The target is the bacterial CRISPR-associated endoribonuclease Cas2.

Target sequence: MPIIIPKNESPLFVIYDVEADKIRNKMHDTCKDYGLRPVQFSVMLGTLTATKTKELFAKLKTLLGEKPGTVLIIPVCREDFRKILHTGEPLGLAHVPFVHFV

Starting minibinder sequence: HMSPEERRRRLGFAMMLIEIIPFLIRQRREARERGEPGKGITAEELAALIEMAARASGMTREQVAEAAMARMSPEDREEFRRLYRQAN

In silico complex, binder last:
Amino acid sequence: MPIIIPKNESPLFVIYDVEADKIRNKMHDTCKDYGLRPVQFSVMLGTLTATKTKELFAKLKTLLGEKPGTVLIIPVCREDFRKILHTGEPLGLAHVPFVHFV
Amino acid sequence: HMSPEERRRRLGFAMMLIEIIPFLIRQRREARERGEPGKGITAEELAALIEMAARASGMTREQVAEAAMARMSPEDREEFRRLYRQAN
């Protein structure tokens, strides 16, 4: 099924690294309210307008407050976005060896 | 005192970041080649991604950089090095 990206919206990642669980959960929920979906723990993907992107960034920075942490919003081109949503294969996620604990 | 489940989540996060870096570097190189220099990931953002991955995985920043570059074309590796030098 083809993925339709609204003309006024741009694909992006939202990535956050926050030690406080409560804040991280709020960031997750906030990103979901904006229609983003998790692709990995603390890594969200979706499309937003420029205005909504600025709004989301401001909300995430406010949630972070003075606490240690980082919030990034990184644009993705439409071609690569479609590949990510289709299988994850173009990023090589299925072929990346993971270091096991045990 | 990190649980085994939490450690697995953090390693997954780190590996995802390592996969994302080559992707963003390619986008930056292609934008520069289209006459749009400065579009895409900044040096500060790249440094932040590397630090996040290192912290989550226990790898050094150098190890993260090497892992990311291993997934890049020669042209993208040069773009990465150029940007990484700006952050240092």

Every structure and outcome here is a computed prediction, and none comes from a binding measurement.

## Mutant 1: E45Q

Glu45, on the binder's second helix, only grazes the target's Leu72 and Ile73. What happens when E45Q removes its charge?

The mutant ranks far higher than the starting design and becomes the parent, the design on which further swaps are made. Gln45 hydrogen-bonds to the backbone of Ile73, and the binder's Ile20 gains contact with the target's Leu91. An amide can donate a hydrogen bond where a carboxylate cannot, which probably suits this target strand.

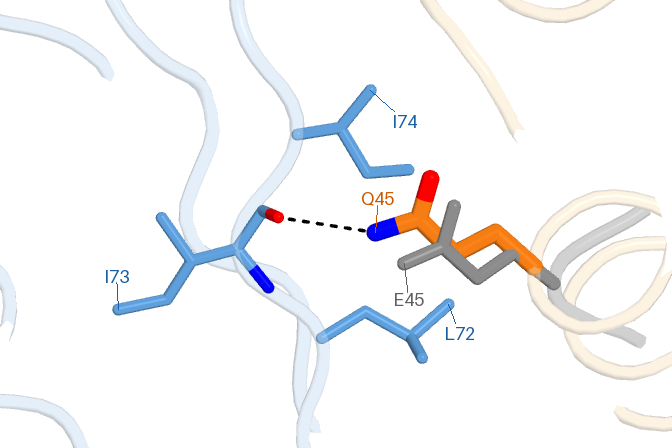
E45Q beside the target's Leu72, Ile73 and Ile74, with the old side chain gray, the new one orange and target residues blue. These views use one predicted model apiece and draw its polar contacts as dashes; only those that persist from model to model count as bonds in the text.

## Mutant 2: F23Q

On the binder's first helix, Phe23 lies against the target's Phe13, Val76, Asp80, Ile84, Pro90 and Leu91. How does the polar swap F23Q fare?

It ranks lower, so the parent stays. Of those partners, Gln23 keeps only Leu91. The patch is mostly nonpolar and is likely a poor home for an amide.

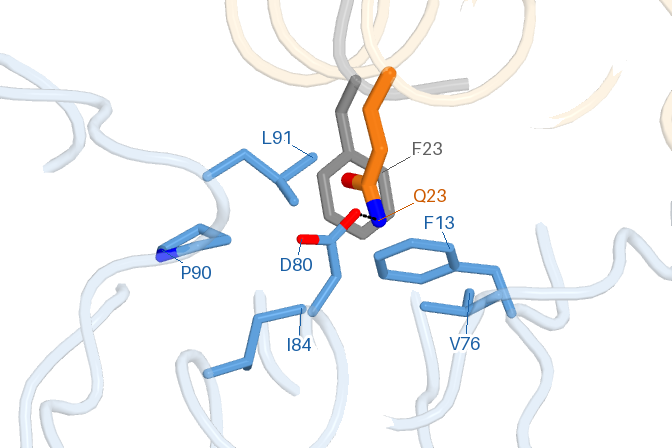
F23Q with the target's Phe13, Val76, Asp80, Ile84, Pro90 and Leu91.

## Mutant 3: F13Q

The binder's own Phe13, in helix 1, covers the target's Ile15, Asp17, Ser42 and Val43. What does F13Q do here?

This swap is expected to hurt badly and is dropped. Gln13 hydrogen-bonds to the backbone of the target's Tyr16 and touches Phe41, but the ring's contacts vanish, and the binder's Ile20 and Phe23 each lose a partner. The new bond apparently cannot repay the lost packing.

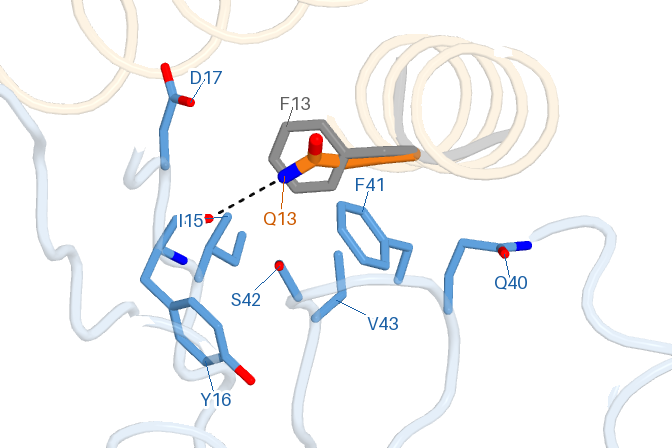
F13Q with the target's Ile15, Tyr16, Asp17, Gln40, Phe41, Ser42 and Val43.

## Mutant 4: I20L

Ile20, in binder helix 1, rests on the target's Phe13 and Leu91. Does I20L, which moves a branch along the side chain, matter?

The ranking is about level, and the parent keeps Ile20. Leu20 still meets the target's Phe13, although the Leu91 contact and some packing by other binder residues disappear. Similar size and hydrophobicity seem to be enough.

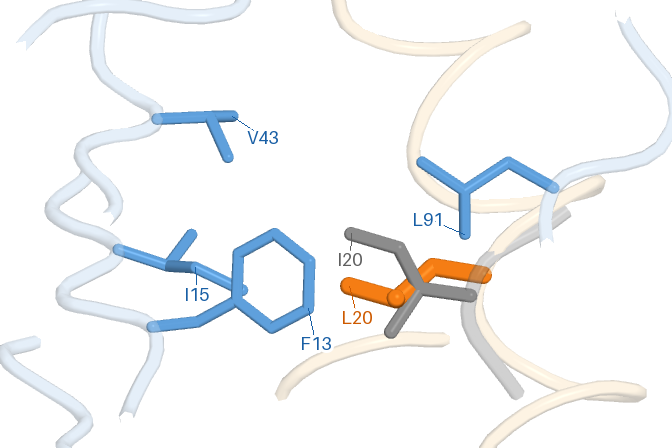
I20L with the target's Phe13, Ile15, Val43 and Leu91.

## Mutant 5: Q45Y

The parent's Gln45 hydrogen-bonds to the backbone of the target's Ile73. What follows when Q45Y puts an aromatic ring there?

The design ranks much lower and is set aside. Tyr45 leans on the target's Leu72 without making the hydrogen bond, and the binder's Met52 loses the target's Ile15. Packing appears to be a poor substitute for that bond.

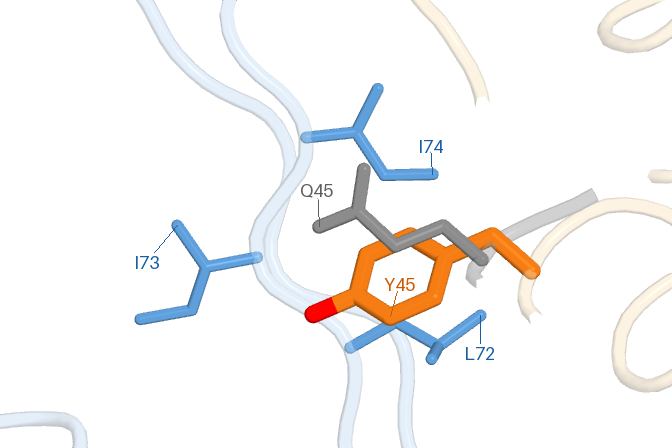
Q45Y with the target's Leu72, Ile73 and Ile74.

## Mutant 6: I20W

I20W enlarges the binder residue that meets the target's Phe13 and Leu91. How is the extra bulk received?

The mutant ranks far below the parent, which stays. Trp20 keeps both partners and adds the target's Ile15 and Val43, while the binder's Phe13, Met16 and Phe23 each lose a contact. Leucine was tolerated with similar losses nearby, so the ring's size is the likelier problem.

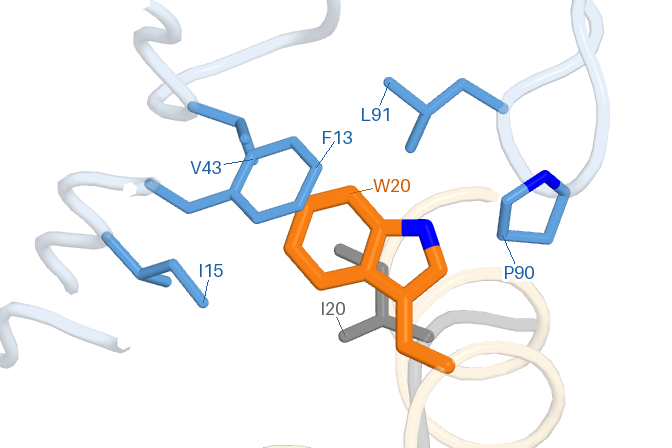
I20W with the target's Phe13, Ile15, Val43, Pro90 and Leu91.

## Mutant 7: R9L

Early in binder helix 1, Arg9 lies against the target's Phe41. How does the hydrophobic swap R9L compare?

A large drop in rank leaves the parent in place. Leu9 hardly reaches Phe41, although the binder's Gln27 gains a hydrogen bond to the backbone of the target's Pro75. Arginine's length, or the attraction of its positive charge to an aromatic ring, may be what is missing.

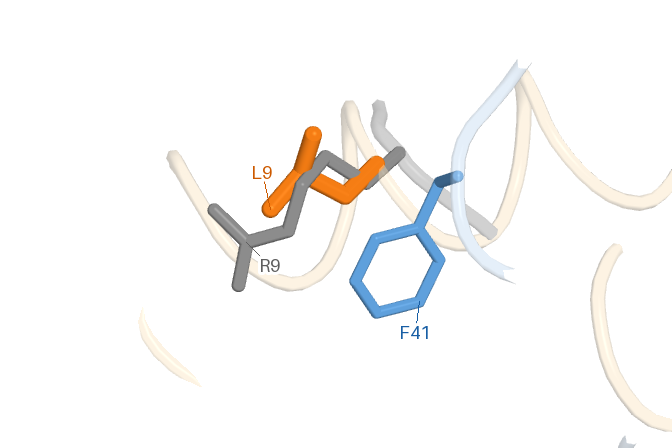
R9L with the target's Phe41.

## Mutant 8: M52W

From binder helix 2, Met52 reaches the target's Ile15, Asp17, Thr70 and Leu72. What is the effect of M52W?

It is expected to hurt greatly, and Met52 stays. The mutant cannot be placed on the target with confidence, so its contacts are unknown. Flexible methionine may fit among these strand residues in a way that a broad, rigid ring cannot.

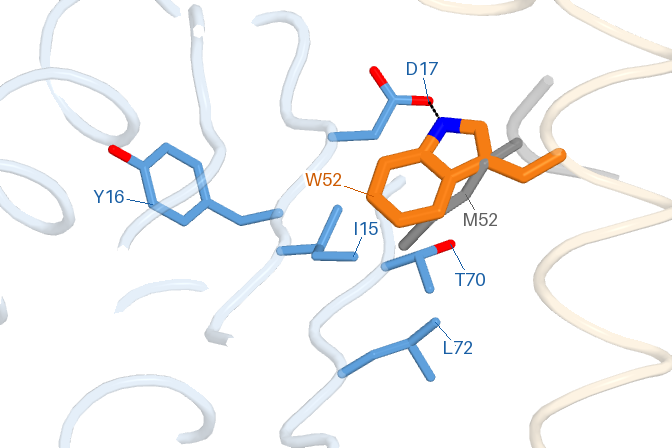
M52W with the target's Ile15, Tyr16, Asp17, Thr70 and Leu72.

## Mutant 9: L49Y

Leu49, a turn earlier on the same binder helix, nestles against the target's Ile15, Leu72 and Ile74. Where does L49Y rank?

It comes out far lower than the parent and is not kept. The prediction gives no reliable arrangement for this complex. Tyrosine is plausibly too large for this aliphatic cluster, or its hydroxyl too polar.

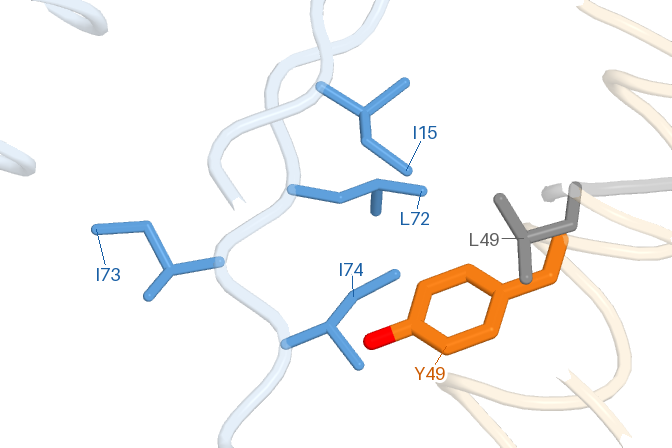
L49Y with the target's Ile15, Leu72, Ile73 and Ile74.

## Mutant 10: R10H

Arg10, in binder helix 1, just brushes the target's Asp17. What comes of R10H?

The swap is expected to hurt considerably, so the parent is unchanged. His10 has no consistent partner on the target. Losing a positive charge near Asp17 could contribute, but so faint a contact does not explain the size of the drop.

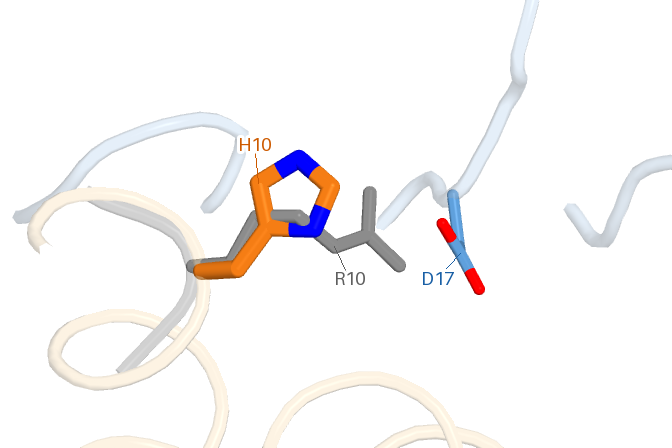
R10H with the target's Asp17.

## Mutant 11: Q27E

Gln27, late in binder helix 1, touches the target's Val76, Cys77 and Asp80 and hydrogen-bonds to the Cys77 backbone. What changes with Q27E, similar in shape but charged?

This mutant ranks lower and is left behind. Glu27 keeps the hydrogen bond but loses Val76 and brings a negative charge close to Asp80. Repulsion between the two acids is a likely cause.

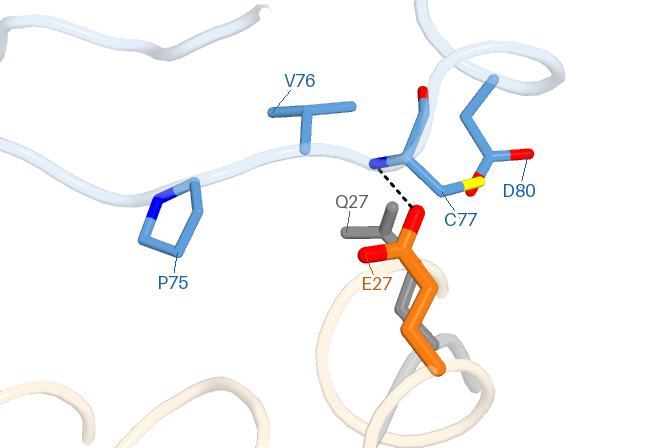
Q27E with the target's Pro75, Val76, Cys77 and Asp80.

## Mutant 12: I20S

I20S puts a small polar residue where the binder's Ile20 contacts the target's Phe13 and Leu91. How does the design respond?

It ranks much lower, and Ile20 remains. No dependable model of the complex emerges. Serine probably leaves this nonpolar spot underfilled; taken with leucine and tryptophan, it suggests a need for a medium-sized hydrophobic side chain.

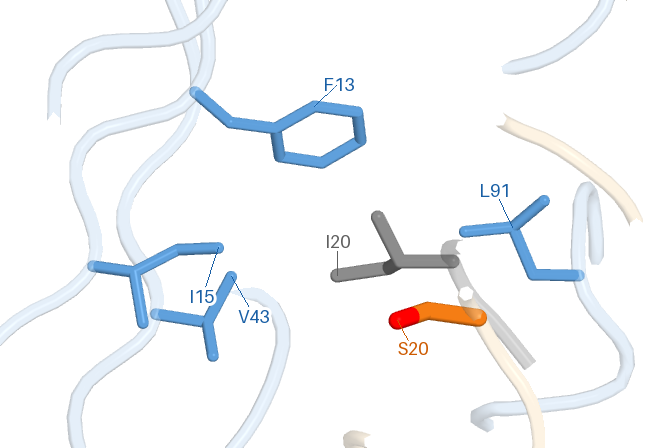
I20S with the target's Phe13, Ile15, Val43 and Leu91.

## Mutant 13: Q45D

Q45D places a short acid where the binder's Gln45 bonds to the backbone of the target's Ile73. What is the result?

The design ranks well below the parent, a large loss, and is discarded. Asp45 makes no such bond and scarcely meets the target's Leu72. Elsewhere, the binder's Phe23 loses contacts and its Arg26 comes near the target's like-charged Lys83. Glutamate, tyrosine and aspartate all miss the Ile73 bond, which suggests that glutamine's reach and amide matter together.

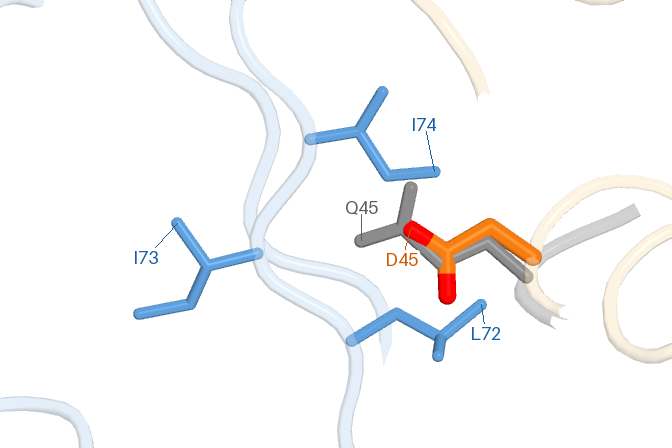
Q45D with the target's Leu72, Ile73 and Ile74.

## Mutant 14: Q27H

The binder's Gln27 sits by the target's Val76 and Asp80 while bonding to the Cys77 backbone. How does a ring perform there, in Q27H?

The expected harm is large, so Gln27 is retained. His27 touches the target's Pro75, Val76 and Cys77 without the hydrogen bond, and the binder's Ile20 and Phe23 lose packing. Glutamate kept the bond and cost less, so the bond probably helps seat this end of the helix.

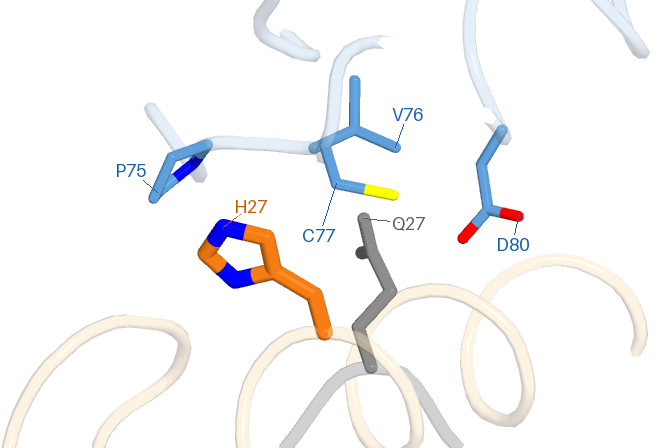
Q27H with the target's Pro75, Val76, Cys77 and Asp80.

## Mutant 15: R9V

R9V shortens the binder's Arg9, which rests on the target's Phe41. What does a small branched residue do here?

It ranks far lower, and the parent stands. Val9 still contacts Phe41, so the contacts alone do not account for the result. Both valine and leucine lack arginine's length and charge, and valine is also less suited to a helix.

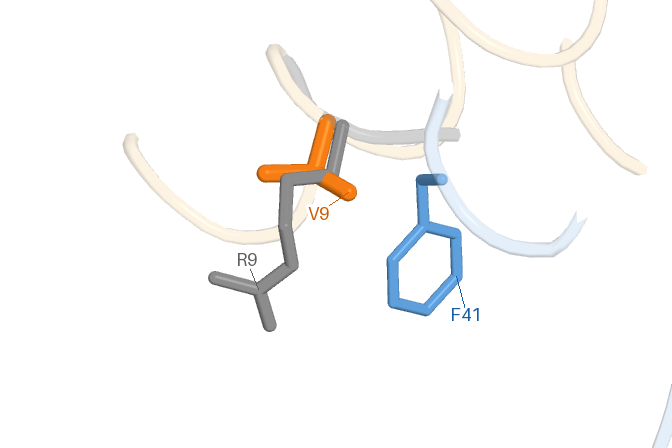
R9V with the target's Phe41.

## Mutant 16: F23L

The binder's Phe23 spans the target's Phe13, Val76, Asp80, Ile84, Pro90 and Leu91. What happens when F23L trades the ring for an aliphatic side chain?

The mutant ranks higher and becomes the new parent, carrying both E45Q and F23L. Leu23 touches only Asp80 and Ile84, and the binder's Phe13 loses the target's Asp17, so added contacts do not explain the gain. Leucine may fit more comfortably while keeping the nonpolar character that glutamine lacked.

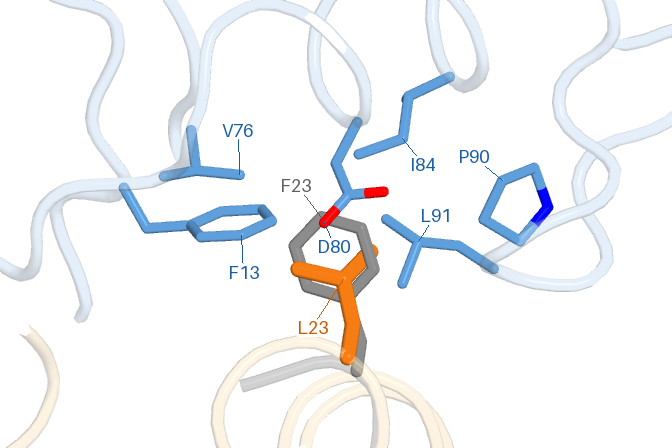
F23L with the target's Phe13, Val76, Asp80, Ile84, Pro90 and Leu91.

## Mutant 17: E19L

Glu19, in binder helix 1, lies against Leu91 in a target loop. Does E19L, pairing leucine with leucine, make a difference?

The rank is essentially unchanged, and the parent keeps Glu19. Leu19 touches the same Leu91. The carbon portion of glutamate may already supply what packing this spot offers.

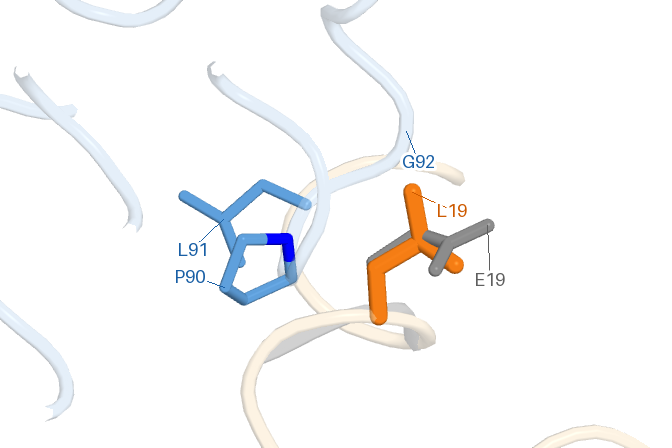
E19L with the target's Pro90, Leu91 and Gly92.

## What the target wants

The best design overall is mutant 16, with E45Q and F23L. It ranks far higher than the starting design, and its interface is predicted with confidence.

Final sequence: HMSPEERRRRLGFAMMLIEIIPLLIRQRREARERGEPGKGITAEQLAALIEMAARASGMTREQVAEAAMARMSPEDREEFRRLYRQAN

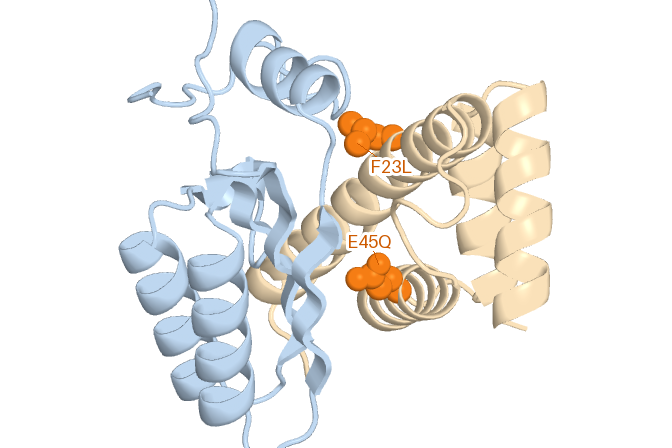
The final complex, with the target pale blue, the binder pale orange and the side chains changed by E45Q and F23L as orange spheres.

The predictions favor a hydrophobic core of well-matched side chains. On the binder, that means phenylalanine at 13 over the target's Ile15 and Val43, isoleucine or leucine at 20 against the target's Phe13, and leucine at 23 beside Ile84. Binder Leu49 and Met52 cover the strand residues around the target's Leu72.

Around that core, they favor glutamine at binder positions 45 and 27, bonding to the backbones of the target's Ile73 and Cys77. Arginine is preferred at 9, by the target's Phe41, and at 10, for less clear reasons, while 19 accepts glutamate or leucine. The binder's Arg26 and Arg55 form modelled salt bridges with the target's Asp80 and Asp17, though neither was varied.

The predictions weigh against large rings at binder positions 20, 49 and 52, the polar swaps tried at 13, 20 and 23, and acids or rings in place of either bonding glutamine. They also give no reason to chase contacts for their own sake: Trp20 touches more of the target and ranks far lower, while Leu23 touches less and ranks higher.